# Minibinder mutations against a Streptomycetaceae acyl carrier protein

The target was an acyl carrier protein from Streptomycetaceae, one of the small proteins that carry growing acyl chains between biosynthetic enzymes. The site lay along a target helix and nearby loops, where hydrophobic and acidic side chains sat close together.

Target sequence: MTALYEPIKTKLAQHFNIPEDTITPDTTFDELGLDSLGKVELLCVLQDELGLRIPATDALSAGDTTFGQAVATVEAAQADGSAGEAAQHGTTAPVAGA

Starting binder, a helical protein of 71 residues: SMREAYIALARKLAADKREFLRREMANASLEEKRANAEDFIERGRRFFLKDGPAGWEEFKREMEKVMAELQ

Predicted starting complex, target first:
Amino acid sequence: MTALYEPIKTKLAQHFNIPEDTITPDTTFDELGLDSLGKVELLCVLQDELGLRIPATDALSAGDTTFGQAVATVEAAQADGSAGEAAQHGTTAPVAGA
Amino acid sequence: SMREAYIALARKLAADKREFLRREMANASLEEKRANAEDFIERGRRFFLKDGPAGWEEFKREMEKVMAELQ
């Protein structure tokens, strides 16, 4: 239960037309029907619409990544040493995918 | 560079879809595999043209190879 959990859940539900009540910390992206491009798109949505720093391009690529793990990875990216790197869009550009 | 990063992402996404079609859809019909790949290509087009157009050409090229390999 983190400050980012509910905002991220809302964006996932809205952009992918997923009922919010099917999304729990233990729900996997496979169960939600998101493929590697879908995970990348989610990270871009979080960056564009919530202003979040996004993790490395392969951070969510692990097979059975759960929604809870994804939120934790995004939270870790906020605290990472790249806090002073506004506009990280240009350095490695792509968001993570699997 | 940003251009190189989008090109690398394009290759990774195409490779991931190739593997998905081969393993997760091994028992699917050719028609089903083609439809899945075509949907992925259109979604990739929208994604790349919005944020990284250099990646679109590479993604398209790689996915054309994936489409040609379908059985």

The target helix presented S36, L37, G38, V40, E41, C44, V45 and D48, and the loops added D35, T57, D58 and S61. All structures and outcomes here were computed, and none was tested experimentally. Each variant was made from the best design so far, the incumbent, and compared with it.

1. L13H and D16L, both in binder helix 1, came out far behind the starting design in the prediction. Binder L13 had rested against target S36 and L37, and binder D16 had hydrogen-bonded to that same serine. The variant could not be placed reliably on the target. Histidine is more polar than leucine, and a leucine side chain cannot hydrogen-bond, so either mutation could have been responsible.

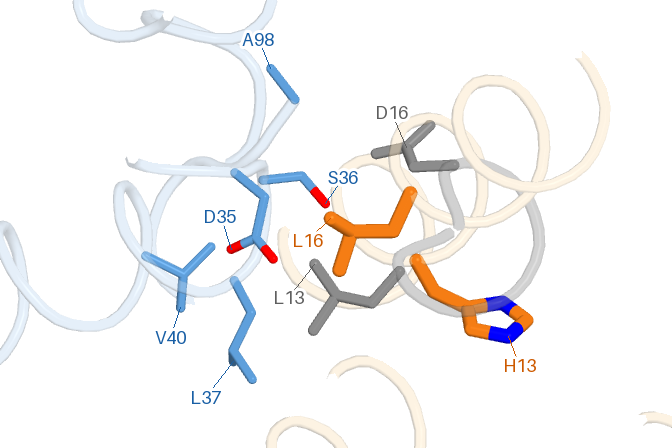
L13H and D16L laid onto the earlier design's pose near target D35, S36, L37 and V40, with old side chains gray, new ones orange and target residues blue. Throughout, dashed lines are the polar contacts of just the one model drawn; only those that persist from model to model count as bonds in the text.

2. F40Y, in binder helix 2, gave higher predicted affinity, and this variant became the incumbent. The tyrosine lay against target D35 and L37, just as the phenylalanine had. A ring with a hydroxyl may suit this border between an acidic and a hydrophobic residue, but the unchanged contacts did not explain the gain.

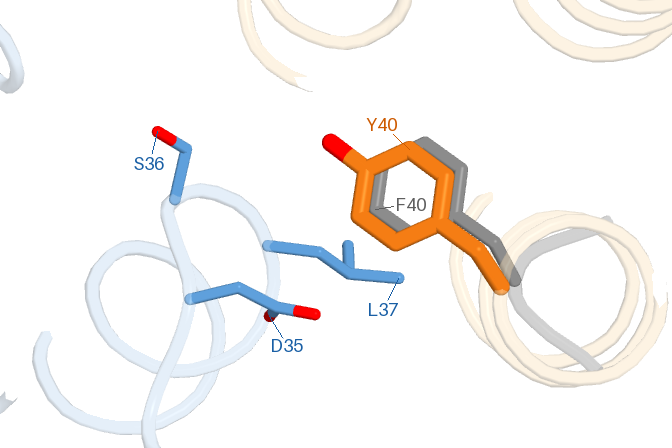
F40Y beside target D35, S36 and L37.

3. L13Y with F47H was predicted to be severely damaging. In the incumbent, F47 of binder helix 2 covered target L37, V40 and C44, while binder L13 met target S36 and L37. No dependable arrangement of the complex emerged. Tyrosine may have been too bulky at position 13, or histidine too polar for the hydrophobic strip under position 47.

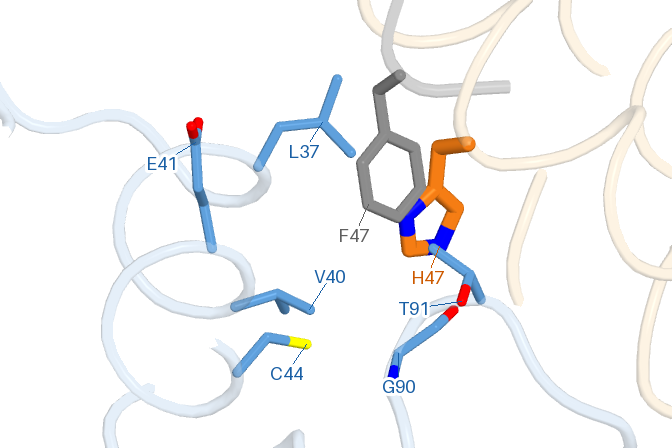
F47H with target L37, V40, E41 and C44.

4. Predicted affinity was much lower with M2L, A5E and F47N. Of the phenylalanine's partners, binder N47 kept target L37 but no longer reached V40 or C44. In binder helix 1, position 2 lost target A93, and the new E5 met target P94. The binder shifted, and its K50 lost a salt bridge to target D48. Uncovering the hydrophobic strip was a likely cause, though F47N was not tried alone.

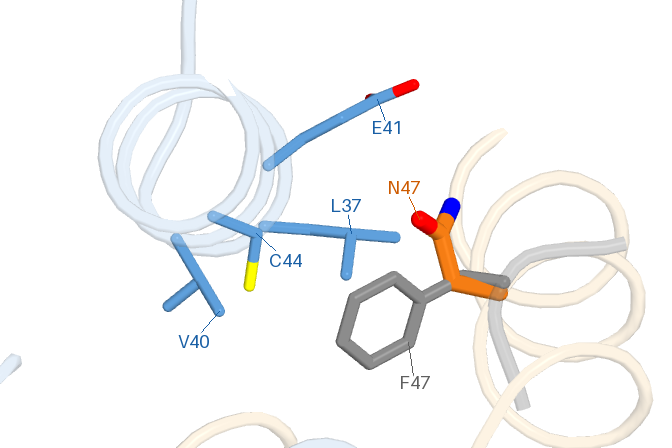
F47N near target L37, V40, E41 and C44.

5. The helix 1 pair L9V and K17A fell behind the incumbent in the prediction. Binder L9 had leaned on target V40, whereas the shorter valine met target T57 instead. Alanine removed the salt bridge from binder K17 to target D35. The cost could have come from the reduced hydrophobic reach, the missing charge or both.

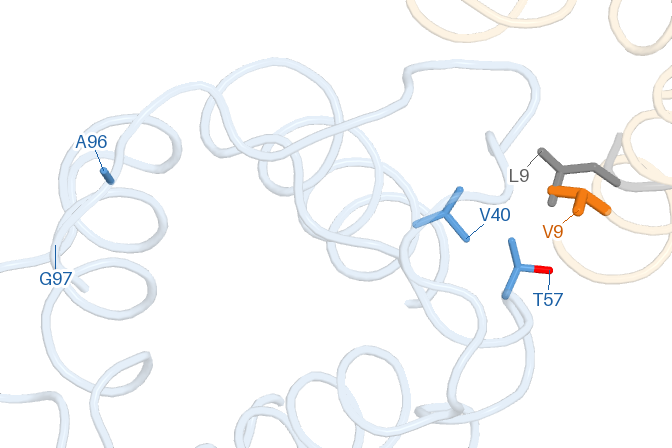
L9V with target V40, T57, A96 and G97.

6. Y6L together with L13T was predicted to be damaging. Binder Y6, in helix 1, had lain against target P94, and the leucine found no lasting partner. Binder T13 still touched target S36 and L37, but the binder moved and its K50 salt bridge to target D48 broke. Threonine is less hydrophobic than leucine and less favorable in a helix, which may have mattered even with the same neighbors.

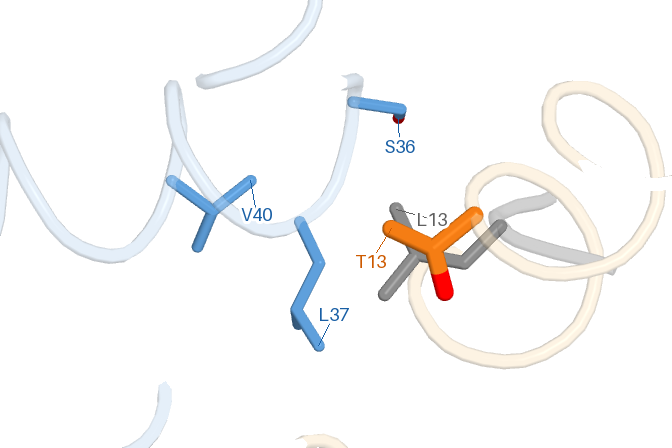
L13T next to target S36, L37 and V40.

7. D16L on its own lowered predicted affinity sharply. The carboxylate that had accepted a hydrogen bond from target S36 was gone, and the binder's placement became uncertain. This suggested that the serine needed a polar partner, and that D16L could have been enough to account for variant 1.

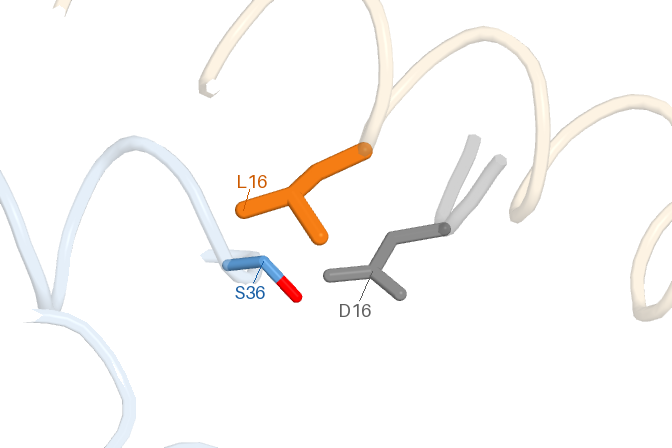
D16L opposite target S36.

8. The single mutation L13E left the design far behind in the prediction. Where leucine had fitted against target S36 and L37, glutamate yielded no trustworthy model of the complex. Burying a charge against target L37 would probably be costly, particularly a negative one in the neighborhood of target D35.

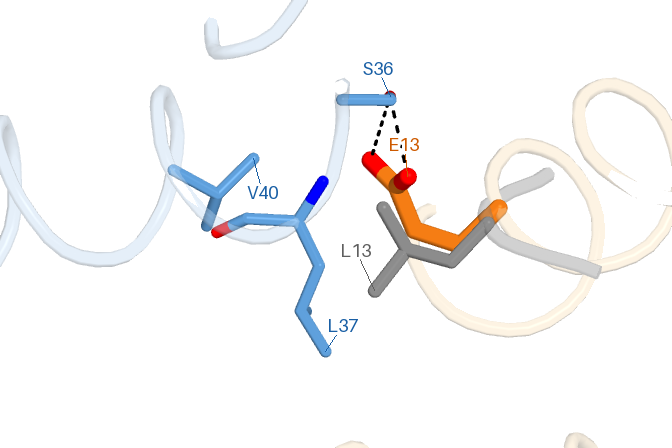
L13E facing target S36, L37 and V40.

9. M2Q and D51Y were predicted to be advantageous, and both were carried forward. Binder D51, in helix 2, had made no stable contact in the incumbent, whereas tyrosine settled against target C44 and D48. Binder position 2 exchanged its contact with target A93 for a hydrogen bond to target T92. The gain came despite the loss of the salt bridges from binder K17 and K50 to target D35 and D48, respectively. Replacing an acid with a neutral ring plausibly suited this acidic end of the site, although the two mutations were not separated.

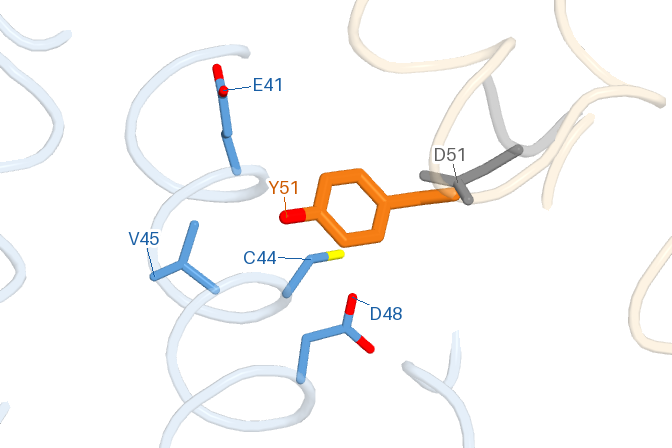
D51Y among target E41, C44, V45 and D48.

10. Combining D16K, R43K and Y51G brought a steep drop in predicted affinity. In the incumbent, R43 of binder helix 2 formed a salt bridge with target D35 and lay along target L37. Binder D16 bonded to target S36, and binder Y51 covered target C44 and D48. The variant had no reliable placement, so the cause stayed open. Lysine reversed the charge at 16 and lacked arginine's broad, flat head at 43, while glycine removed the ring at 51 and may have loosened the helix.

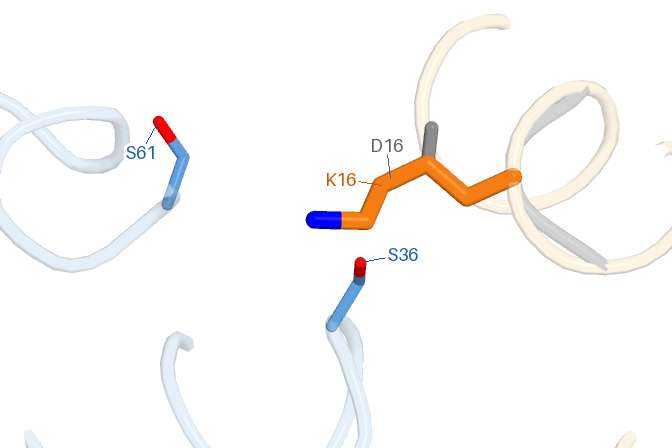
D16K laid onto the earlier design's pose, with target S36 and S61.

11. With F47L and Y51F, the design came out behind in the prediction. Binder L47 retained target L37, V40 and E41 but lost C44. Binder F51 kept the tyrosine's partners, target C44 and D48, and binder K50 regained its salt bridge to the latter. That bridge apparently did not make up for the shorter reach at 47, the missing hydroxyl at 51 or the two together.

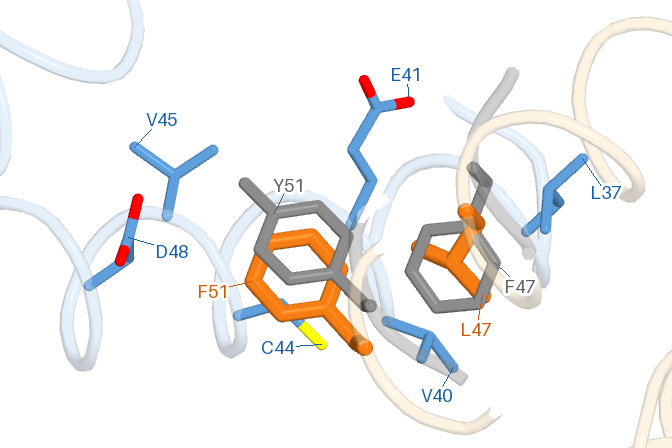
F47L and Y51F along target L37, V40, E41, C44, V45 and D48.

12. L13A, Y40G and F47R were predicted to be highly damaging as a set. Each of the replaced binder residues had touched target L37, and without them no convincing complex was found. Alanine and glycine presumably stripped away much of the cover over that leucine, while arginine brought a charge to the hydrophobic strip.

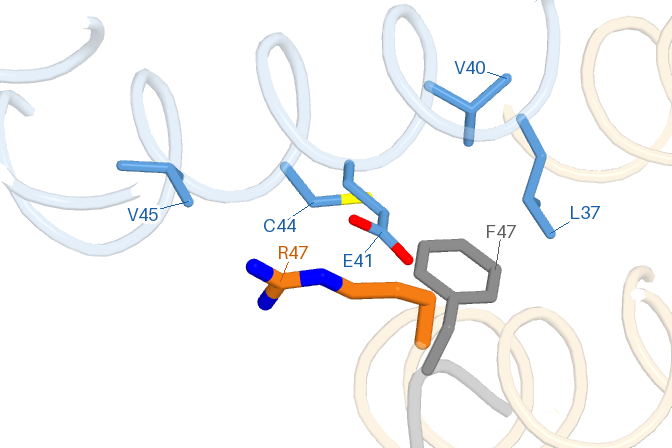
F47R with target L37, V40, E41, C44 and V45.

13. The variant carrying Q2E, K12E and Y51N had far lower predicted affinity. Binder E2 lost the hydrogen bond to target T92, and binder N51 only grazed target C44, where tyrosine had covered both C44 and D48. Position 12 in binder helix 1 had no consistent contact before or after. Losing the ring probably hurt, and the added negative charge may have been unwelcome near an acidic target.

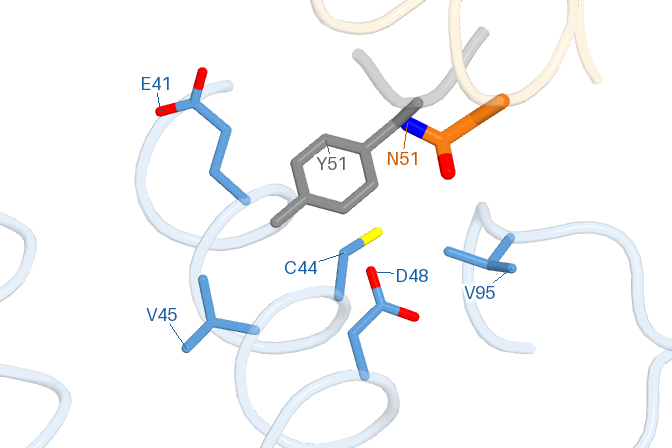
Y51N near target E41, C44, V45 and D48.

14. R23K was predicted to be tolerated, finishing about level with the incumbent, and was not kept. Neither arginine nor lysine at this position in binder helix 1 engaged the target, consistent with a charge-preserving swap outside the interface.

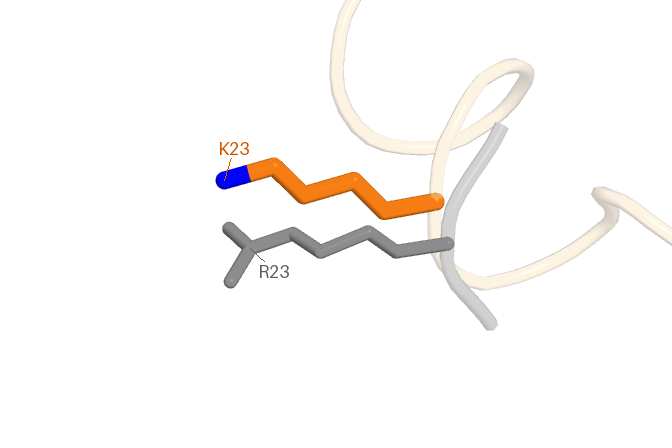
R23K, with no target residue close enough to be drawn.

15. A5Q and A68K left predicted affinity essentially unchanged, so the incumbent stayed. Binder A5 had brushed target V95, and the longer glutamine rested on target P94. Position 68, in binder helix 3, made no persistent contact in either form. The added contact with the target's C-terminal tail seemed to be worth little.

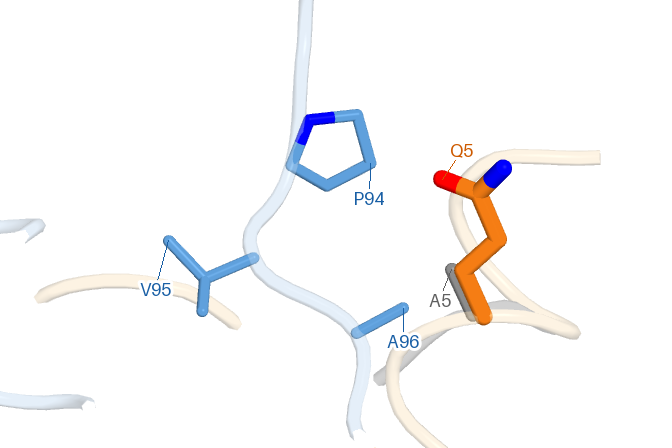
A5Q beside target P94, V95 and A96.

16. L9M, K17Y and K50Y together lowered predicted affinity. Binder M9 kept target V40 and also reached target T57. Binder Y17 lost the lysine's faint contact with target D35, while binder Y50, like the lysine before it, only skimmed target D48. Removing positive charges near these acids may have outweighed anything methionine added, but the contacts gave no firm explanation.

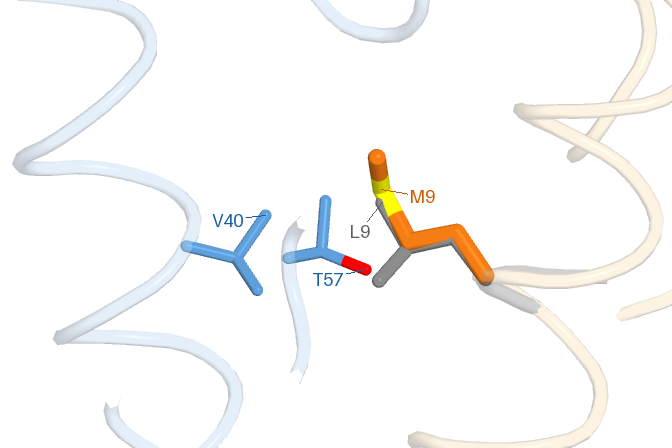
L9M with target V40 and T57, the old binder laid onto the new pose.

17. Y40D alone came out far behind in the prediction. The binder's tyrosine had lain over target D35 and L37, and aspartate gave up that packing while placing its negative charge close to target D35. Repulsion and the loss of the ring probably both contributed.

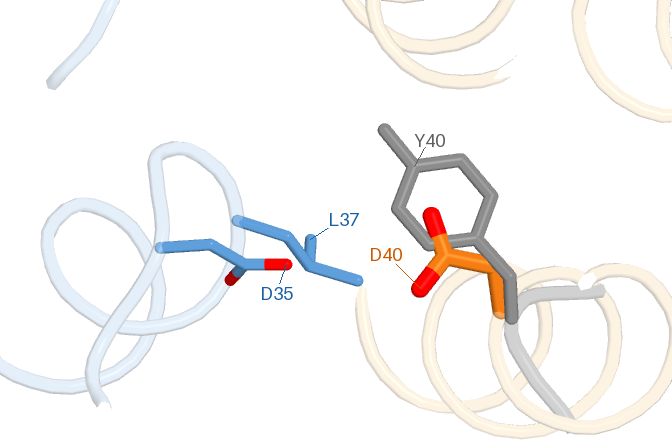
Y40D with target D35 and L37, the old binder laid onto the new pose.

18. Q2S, Y6L and K17R came out ahead in the prediction, and all three entered the incumbent. Binder R17 formed a salt bridge with target D35, which the lysine had scarcely reached. The binder shifted, with position 2 giving up its hydrogen bond to target T92 and position 6 its light contacts with target C44 and A93. Arginine's longer reach was a plausible source of the gain, though it was not isolated. Since Y6L was accommodated here, L13T became the stronger suspect in variant 6.

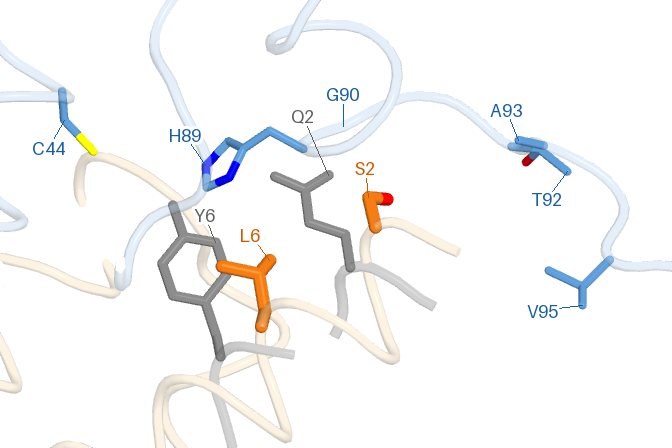
Y6L and Q2S with target C44, H89, T92, A93 and V95.

19. S2D with F47L was predicted to be damaging, and neither was retained. Binder D2 made glancing contact with target H89, where serine had had no regular partner, and the binder changed position. As in variant 11, binder L47 held target L37, V40 and E41 but fell short of C44. The repeat pointed to a preference for phenylalanine, although F47L had a companion mutation both times.

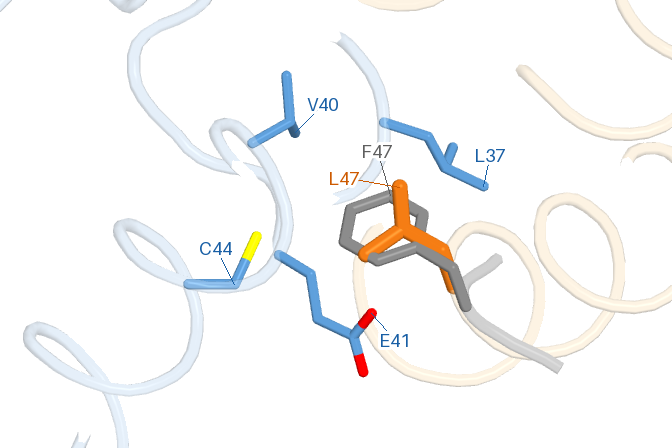
F47L against target L37, V40, E41 and C44.

The best design overall was variant 18, which differed from the start by M2S, Y6L, K17R, F40Y and D51Y. It came out far ahead of the starting design in the prediction, and its interface was modelled with confidence.

Final sequence: SSREALIALARKLAADRREFLRREMANASLEEKRANAEDYIERGRRFFLKYGPAGWEEFKREMEKVMAELQ

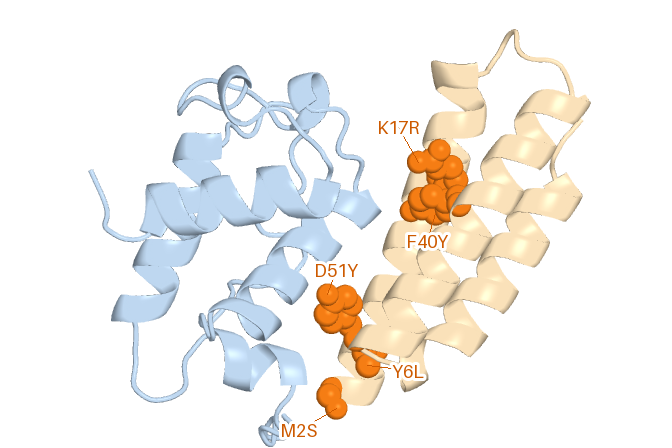
The whole final complex, with the target pale blue, the binder pale orange and the side chains that differ from the start as orange spheres.

The predictions favored a binder that covered target L37, V40 and C44 with hydrophobic and aromatic side chains. In the final design, binder L9 met target V40, binder L13 met target S36 and L37, and binder F47 stretched from target L37 to C44. Tyrosine was preferred to phenylalanine at binder position 40, beside target L37. Every variant that replaced binder Y51, over target C44 and D48, fell behind, though always with other mutations present.

The favored polar partners were an aspartate at binder position 16, hydrogen-bonded to target S36, and arginines at binder positions 17 and 43, paired with target D35. The evidence was most direct for the aspartate. Binder K12 also lay against target D58, while contacts with the target's tail appeared dispensable.

The predictions argued most clearly against an acid at binder position 13 or 40 and against leucine at 16. Combined mutations further suggested avoiding small or polar replacements for binder L13, giving up the phenylalanine at 47 or the ring at 51, and removing positive charge from the face that met this acidic target.